Minibinder edits against an L1 RRM domain-containing protein

The target is L1 transposable element RRM domain-containing protein.

Target sequence: MEKYGERIKKIEEQQEQKDKEMGSFNTRLNEVERDHNELLRGEIDRSEFYLRFQNVEEEKGENLLEIMAQILAELLEITEAKMRDGIDETFRIYTRYATRNKLPREIHIRFTKKSIKSQILQAARDKTLKYNNKDIMVLKQVPRRIRESRREYVFLSKELLRRGVNYRWLIPEGLLFVWWEQRHRINTVEKAELFYDELEELIVELSKEHAATNN

Starting binder sequence: SEDFYLLIAAILVELADDDNEDALLDFLLEDPDDFSPDERYRYAKKALRAIKQENFEEKARKLYKKKKENGIIDVSEEDFEAFIEAYKEAVQ

This is the structural model for those sequences.
């Protein structure tokens, strides 16, 4: 009788210790997730001040601030001095695309205010930017962690494009698109896999119907 | 136009091989909802030039015909042929 009581007490103590360890693991998991989210928000916040500019010819001894202030001042219909005040830093950066295609290195610009970036993007919708008679492409900066997250959805985004479906990227993760007049918000890789499998099943079923109709 | 963007994007996805994966990923991972249809079309054309594909014209015509028959795209044959001629001039 007393031997069984001691065994039960030991089992209860072991369970209590495992419960403490599980609570500790859950606390650490929450901390890691919080830290990840803070890092990702920091990257998103910093990227909101940047634009990328492609196809600006490289010139020996070039002054990027003067070149870009002139181009953007003309776009926004403001003085170059006012545009320069809105530019915090500007520099060229290597890309594989530019190197492979023997194109000018990309210019990155950090603006002093998010509103200046927004005005430039808005104005660029209606006007073609040029430098030395060559068209300039204006692009947003996508944070590295977000680009890496998007890689996990490429199998679905490729299939959407094969089917003529346009999409938008979700922040921080996933795809948004319209399929058969329904909005689909795919914000986890698991949901993306399920949707992809349903698309493949639909293709198989439609192929059976097409073959039956032609017979 | 958006129809042209979707056609070029479909061509990129279908014709890219392992040697062109980096160019395809650079195209796919960008944020297209910040672009006008004309900007997306120009961006897709630029990415397509980065893809070195033998028999591009033959493969592109096959894809266009298949996708038009299946109702996936609504691009006229005249507009598609004009695109092909412009691409050939740009590659020279």
């Amino acid at each position: 009788m007393e031997k069984y009581g001691e065994r039960i007490k030991k089992i209860e103590e072991q369970q209590e210790q495992k419960d403490k360890e599980m609570g500790s693991f859950n606390t650490r998991l929450n901390e890691v997730e919080r830290d990840h989210n803070e890092l990702l928000r920091g990257e998103i916040d910093r990227s909101e001040f940047y634009l990328r500019f492609q196809n600006v010819e490289e010139e020996k001894g070039e002054n990027l601030l003067e070149i870009m202030a002139q181009i953007l001042a003309e776009l926004l219909e403001i003085t170059e001095a006012k545009m320069r005040d809105g530019i915090d830093e500007t520099f060229r950066i290597y890309t594989r695309y530019a190197t492979r295609n023997k194109l000018p290195r990309e210019i990155h610009i950090r603006f002093t205010k998010k509103s200046i970036k927004s005005q430039i993007l808005q104005a660029a919708r209606d006007k073609t930017l040029k430098y030395n008679n060559k068209d300039i492409m204006v692009l947003k900066q996508v944070p590295r962690r977000i680009r890496e997250s998007r890689r996990e959805y490429v199998f679905l985004s490729k299939e959407l494009l094969r089917r003529g479906v346009n999409y938008r990227w979700l922040i921080p993760e996933g795809l948004l698109f319209v399929w058969w007049e329904q909005r689909h918000r795919i914000n986890t890789v698991e949901k993306a896999e399920l949707f992809y499998d349903e698309l493949e099943e639909l293709i198989v079923e439609l192929s059976k119907e097409h073959a039956a109709t032609n017979n | 136009s958006e129809d042209f963007y979707l056609l070029i994007a479909a061509i990129l996805v279908e014709l890219a091989d392992d040697d062109n994966e980096d160019a395809l990923l650079d195209f796919l991972l960008e944020d297209p909802d910040d672009f006008s249809p004309d900007e997306r079309y120009r961006y897709a054309k630029k990415a397509l030039r980065a893809i070195k594909q033998e028999n591009f014209e033959e493969k592109a015509r096959k894809l266009y015909k298949k996708k038009k028959e299946n109702g996936i795209i609504d691009v006229s044959e005249e507009d598609f042929e004009a695109f092909i001629e412009a691409y050939k001039e740009a590659v020279q």

All structures here are predicted, and every binding outcome is computed from them rather than measured.

Mutant 1. With binder Glu30 changed to Gln, binding is expected to stay level with the parent, here the starting design. This loop residue loses its salt bridge to target Arg52 but keeps its backbone hydrogen bond to target Trp169. Binder Asp26 pairs with that arginine instead, which may offset the loss. The edit is not kept.

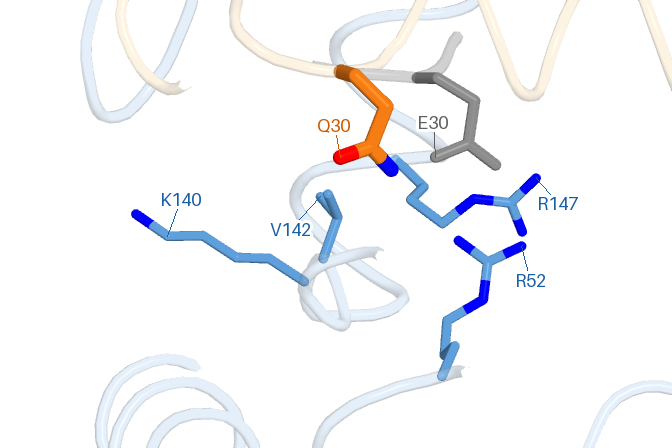
Glu30 to Gln, with the old side chain gray, the new one orange, and target Arg52, Lys140, Val142 and Arg147 blue. Each close-up shows one of several predicted models, with close polar atoms joined by dashes; a bond that most other predictions lack is treated as absent in the text.

Mutant 2. I'd call Leu28 to Lys a heavy loser for predicted binding. In the parent, this helix 2 leucine rests against target Lys158 and makes backbone hydrogen bonds to target Tyr167 and Trp169. The mutant cannot be placed reliably on the target, so its contacts are unknown. A positive charge beside the target lysine is a plausible cause. Leu28 stays.

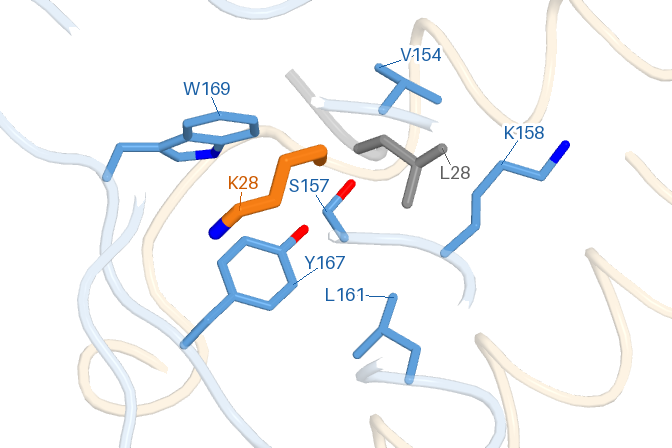
Leu28 to Lys, laid onto the parent's pose, with target Val154, Lys158, Leu161, Tyr167 and Trp169.

Mutant 3. Following Phe35 to Trp, modelled binding is essentially unaltered. Either aromatic ring at this binder loop position lies against target Leu139, on a strand. The larger indole finds no new partner, suggesting that phenylalanine already covers the available hydrophobic surface. The parent stands.

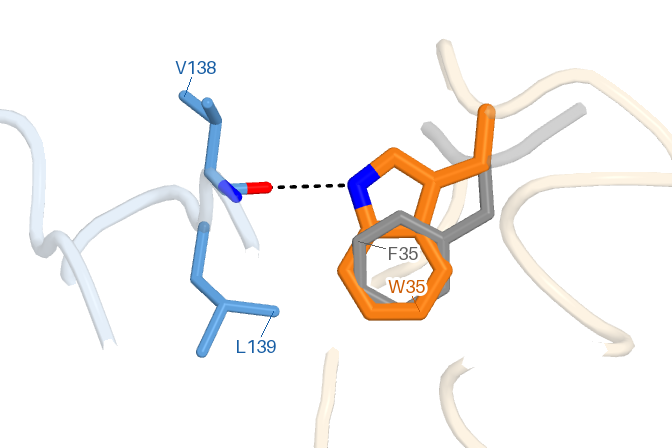
Phe35 to Trp, with target Val138 and Leu139.

Mutant 4. Introducing Lys67 to Gln into the binder decreases its predicted affinity. From helix 4, the lysine donates a hydrogen bond to the backbone of target Arg162. The shorter glutamine only grazes target Leu161, Arg162 and Gly164, so it seems to give up that bond without a replacement. Binder Asp31 also loses its salt bridge to target Arg150. Lys67 stays.

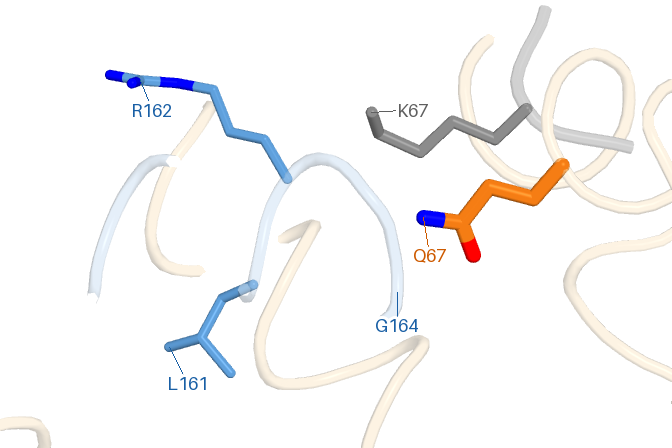
Lys67 to Gln, with target Leu161, Arg162 and Gly164.

Mutant 5. What Lys46 to Tyr does to predicted binding is improve it. The helix 3 lysine only brushes target Gln54, Tyr97 and Met137, whereas tyrosine settles against target Gln54, Asn55 and Met137. A broad, rigid ring probably covers this patch better than a flexible, charged chain. The edit is carried forward into the new parent.

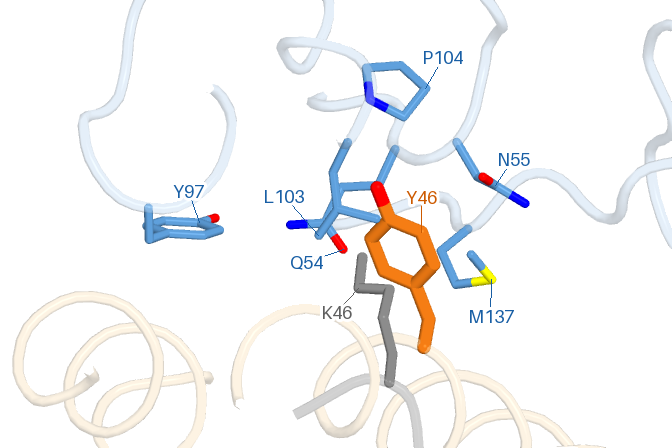
Lys46 to Tyr, with target Gln54, Asn55, Tyr97, Leu103 and Met137.

Mutant 6. With binder Arg40 changed to Ser, binding is expected to fall far below the parent's. The helix 3 arginine hydrogen-bonds to target Asn166, while serine makes no lasting contact, presumably because it is too short to reach. The salt bridge between binder Glu14 and target Arg162 also disappears. The edit is dropped.

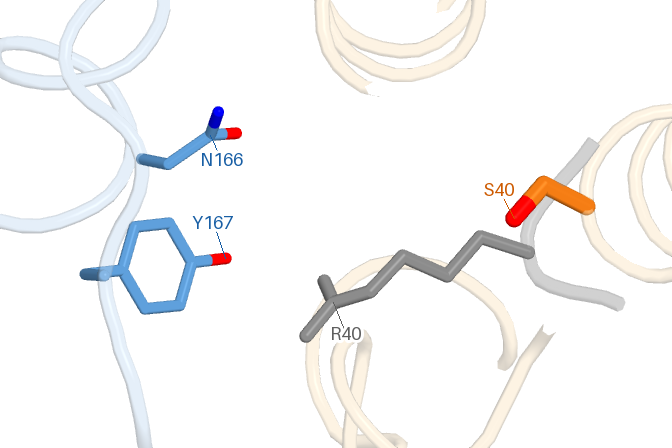
Arg40 to Ser, with target Asn166 and Tyr167.

Mutant 7. I'd call Leu25 to Lys a loser for predicted binding. Leucine on helix 2 sits against target Val154, and lysine finds no stable partner. Lost hydrophobic contact and a positive charge near target Arg151 may both contribute. New contacts elsewhere, including binder Pro32 against target Tyr167, do not make up the difference. Leu25 stays.

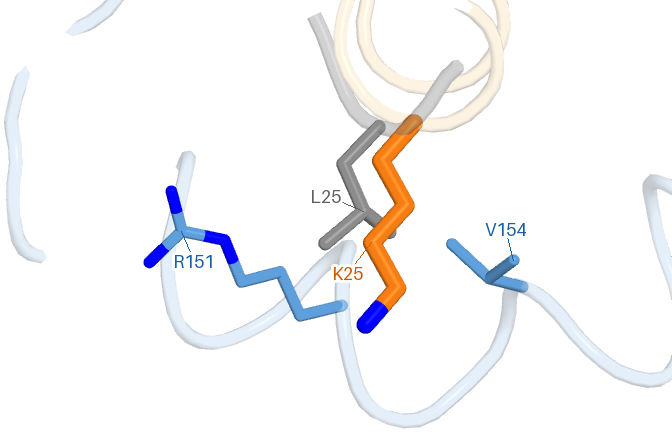
Leu25 to Lys, with target Arg151 and Val154.

Mutant 8. Following Glu30 to Met, computed binding is about the same. As in mutant 1, the salt bridge to target Arg52 goes and the backbone hydrogen bond to target Trp169 survives. Binder Asp26 gains a hydrogen bond to target Gln54. The charge at binder position 30 appears dispensable, but methionine offers no advantage and is not kept.

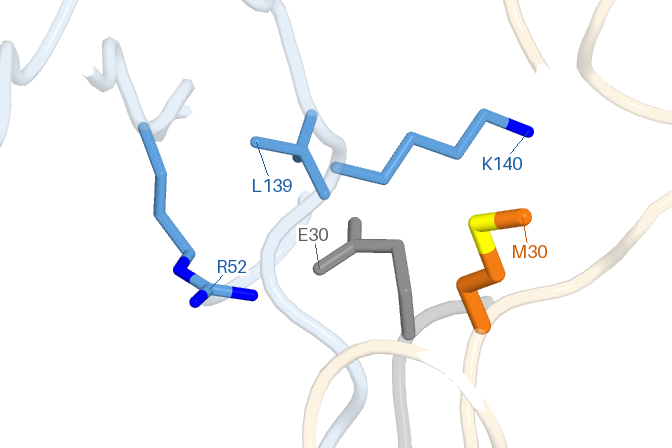
Glu30 to Met, with target Arg52, Leu139 and Lys140.

Mutant 9. Introducing Arg49 to Ser leaves the binder's predicted affinity about unchanged. The helix 3 arginine hydrogen-bonds to target Asn55 and leans on target Leu103, but also lies near the positive charge of target Lys134. Serine retains only a light touch on the leucine. Relief from repulsion may balance the lost contacts. The parent stands.

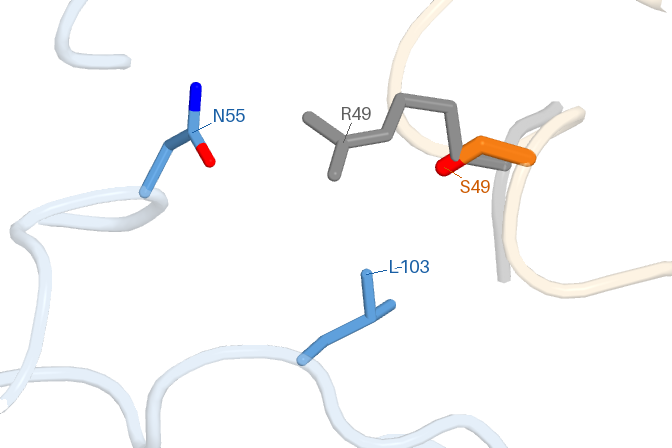
Arg49 to Ser, with target Asn55 and Leu103.

Mutant 10. What Leu6 to Ser does to modelled binding is essentially nothing. The helix 1 leucine covers target loop residues Gly164 and Asn166, while serine just skims the glycine. Either this contact matters little, or gains elsewhere compensate, such as a salt bridge from binder Asp22 to target Arg100. Leu6 stays.

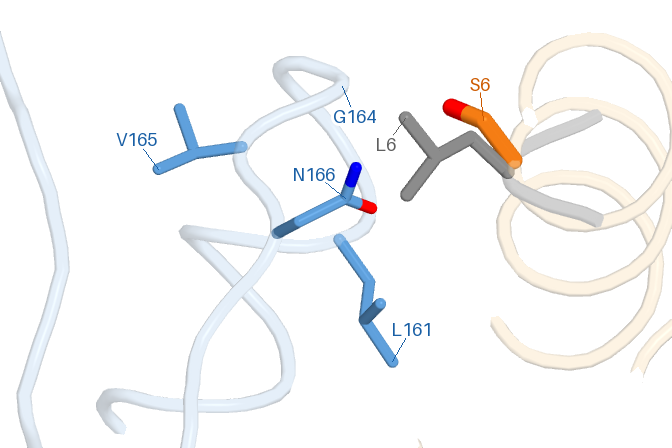
Leu6 to Ser, with target Leu161, Gly164, Val165 and Asn166.

Mutant 11. With binder Val13 changed to Trp, binding is expected to drop sharply relative to the parent. Valine on helix 1 nestles among Lys158, Leu161 and Arg162 of a target helix. Tryptophan instead meets target Val154 and Lys158, and binder Leu28 shifts from target Lys158 to Leu161. The ring is probably too bulky to preserve the fit between the helices. The edit is dropped.

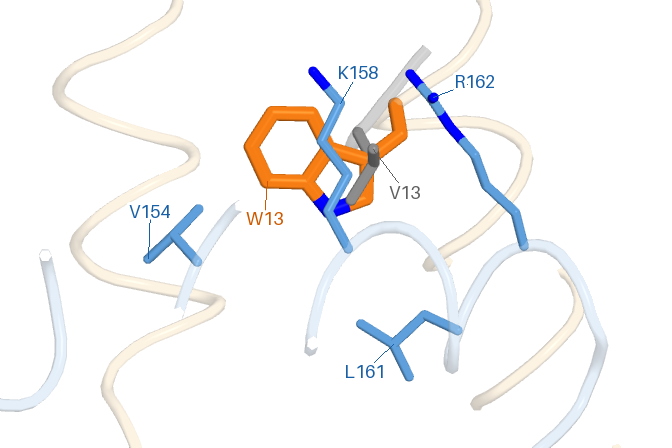
Val13 to Trp, with target Val154, Lys158, Leu161 and Arg162.

Mutant 12. I'd call Glu39 to Gln a winner for predicted binding. The helix 3 glutamate hardly engages target Ala124 and Arg125, whereas glutamine hydrogen-bonds to the alanine's backbone and lies along the arginine. An amide can donate a hydrogen to a backbone carbonyl and a carboxylate cannot, which may explain the gain. Contacts also shift elsewhere, with binder Asp31 trading its salt bridge to target Arg150 for contact with target Trp169. Gln39 joins Tyr46 in the parent.

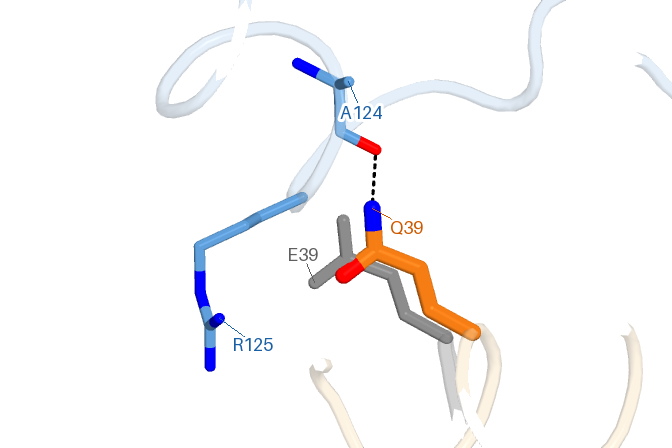
Glu39 to Gln, with target Ala124 and Arg125.

Mutant 13. Following Leu29 to Tyr, predicted binding is greatly reduced. At the end of helix 2, leucine lies among target Arg147, Arg150 and Arg151, with a backbone hydrogen bond to Arg150. Tyrosine instead sits against target Leu161 and Trp169, and binder Asp22 leaves target Arg96 and Arg100 for Arg151. The binder appears to shift its pose, perhaps because the ring does not fit the leucine's site. Leu29 stays.

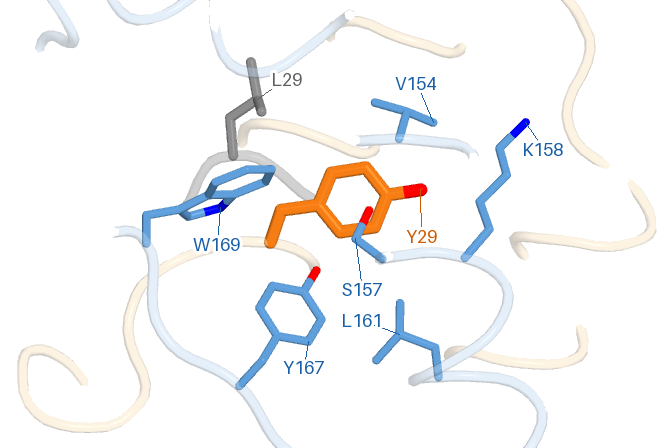
Leu29 to Tyr, with the parent laid onto the new pose beside target Val154, Lys158, Leu161, Tyr167 and Trp169.

Mutant 14. Introducing Tyr5 to Leu into the binder greatly decreases its computed affinity. The helix 1 tyrosine makes only glancing contact with target Asn166, and leucine holds no contact at all. That small local loss does not explain the result. Wider changes suggest an altered pose: binder Leu6, Val13 and Asp22 lose contacts with target Gly164, Leu161 and Arg96, respectively. The parent stands.

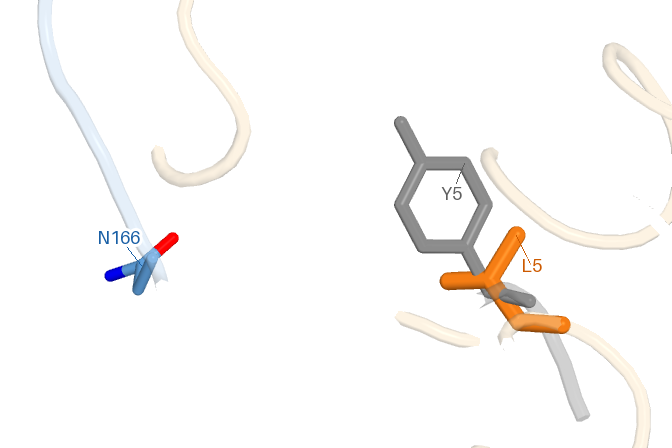
Tyr5 to Leu, with target Asn166.

Mutant 15. What Gln39 to Leu does to predicted binding is reduce it severely. Leucine remains loosely beside target Ala124, losing both the hydrogen bond to its backbone and the contact with target Arg125. Together with mutant 12, this suggests that the position benefits from a hydrogen bond donor, and that being uncharged is not enough. Gln39 stays.

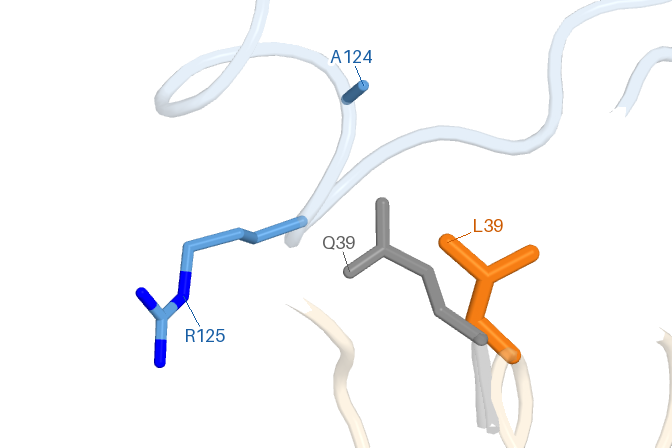
Gln39 to Leu, with target Ala124 and Arg125.

Mutant 16. With binder Glu30 changed to Gln, binding is expected to increase relative to the parent. The residue again gives up its salt bridge to target Arg52 and keeps the backbone hydrogen bond to target Trp169. Binder Asp26 switches from target Arg147 to Arg52, binder Asp22 hydrogen-bonds to the backbone of target Tyr97, and binder Glu14 settles against target Arg162. The same edit is neutral in mutant 1, where binder Asp26 also pairs with target Arg52, so that pairing alone does not explain the gain. The benefit seems to depend on binder Tyr46, Gln39 or both. Gln30 is carried forward.

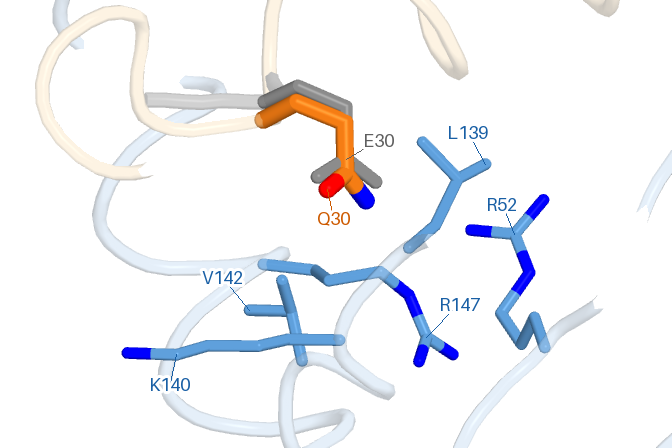
Glu30 to Gln, with target Arg52, Leu139, Lys140, Val142 and Arg147.

Mutant 17. I'd call Leu25 to Glu neutral for predicted binding. In this parent, leucine contacts target Arg151 and Val154. Glutamate loses the valine but stays against the arginine and forms a salt bridge with it. Charge pairing plausibly repays the lost hydrophobic contact, which the lysine of mutant 7 cannot do. The edit is not kept.

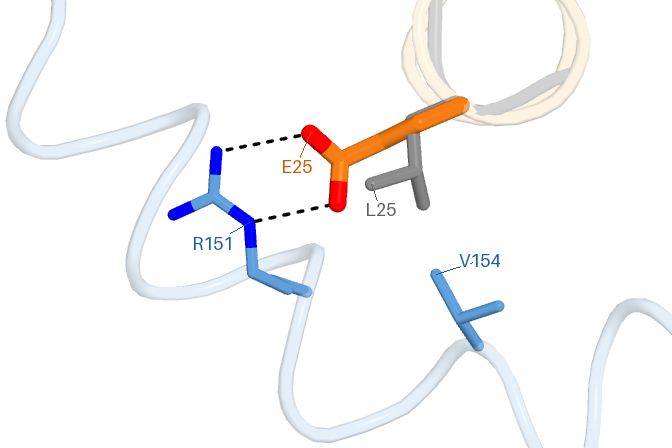
Leu25 to Glu, with target Arg151 and Val154.

Mutant 18. Following Lys67 to Phe, modelled binding is essentially unaltered. The hydrogen bond to the backbone of target Arg162 goes, but the ring lies across target Arg162, Arg163 and Gly164, and binder Ile72 also reaches that glycine. Surface contact seems to substitute for the bond, whereas the glutamine of mutant 4 supplies little in exchange. Lys67 stays.

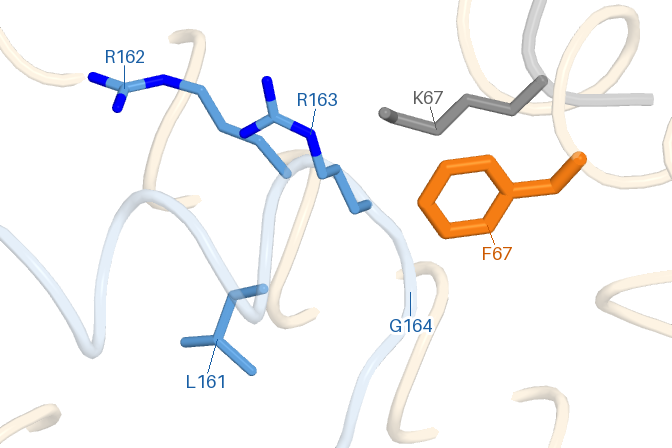
Lys67 to Phe, with target Leu161, Arg162, Arg163 and Gly164.

The best design is mutant 16, which combines Lys46 to Tyr, Glu39 to Gln and Glu30 to Gln. It is predicted to bind far better than the starting design, and its interface is modelled with confidence.

Final binder sequence: SEDFYLLIAAILVELADDDNEDALLDFLLQDPDDFSPDQRYRYAKYALRAIKQENFEEKARKLYKKKKENGIIDVSEEDFEAFIEAYKEAVQ

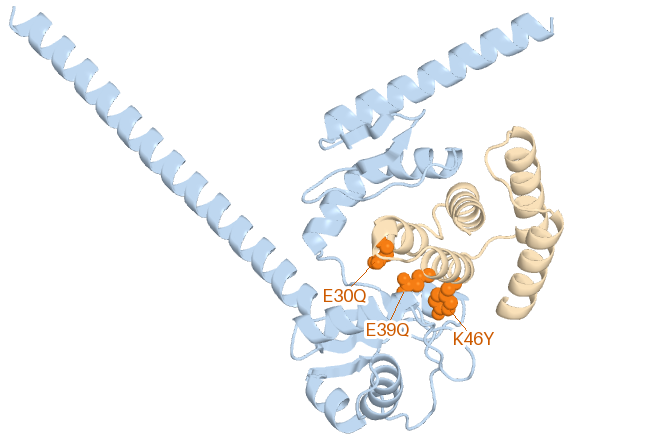
The final complex, with the target pale blue, the binder pale orange, and the edited side chains Gln30, Gln39 and Tyr46 as orange spheres.

The predictions favor a binder that meets this target's arginine- and lysine-rich helical face with modest aliphatic side chains at Val13, Leu28 and Leu29. Around them, acidic binder residues such as Glu14, Asp22, Asp26 and Asp34 pair with the target's positive charges. On binder helix 3, the preferences are an aromatic ring at 46 against target Gln54, Asn55 and Met137, an amide at 39 for the backbone of target Ala124, and a long hydrogen bond donor at 40. Glutamine is favored at binder position 30 once Tyr46 and Gln39 are present, and binder Tyr5 is worth retaining despite its slight direct contact.

Other binder positions allow a choice. Position 25 accepts leucine or glutamate, 35 accepts phenylalanine or tryptophan, 67 accepts a hydrogen-bonding lysine or a surface-covering phenylalanine, and 6 and 49 each tolerate serine. The predictions argue against lysine at 25 or 28, bulky rings at 13 or 29, leucine at 5 or 39, and shorter polar side chains that lose their reach to the target at 40 or 67.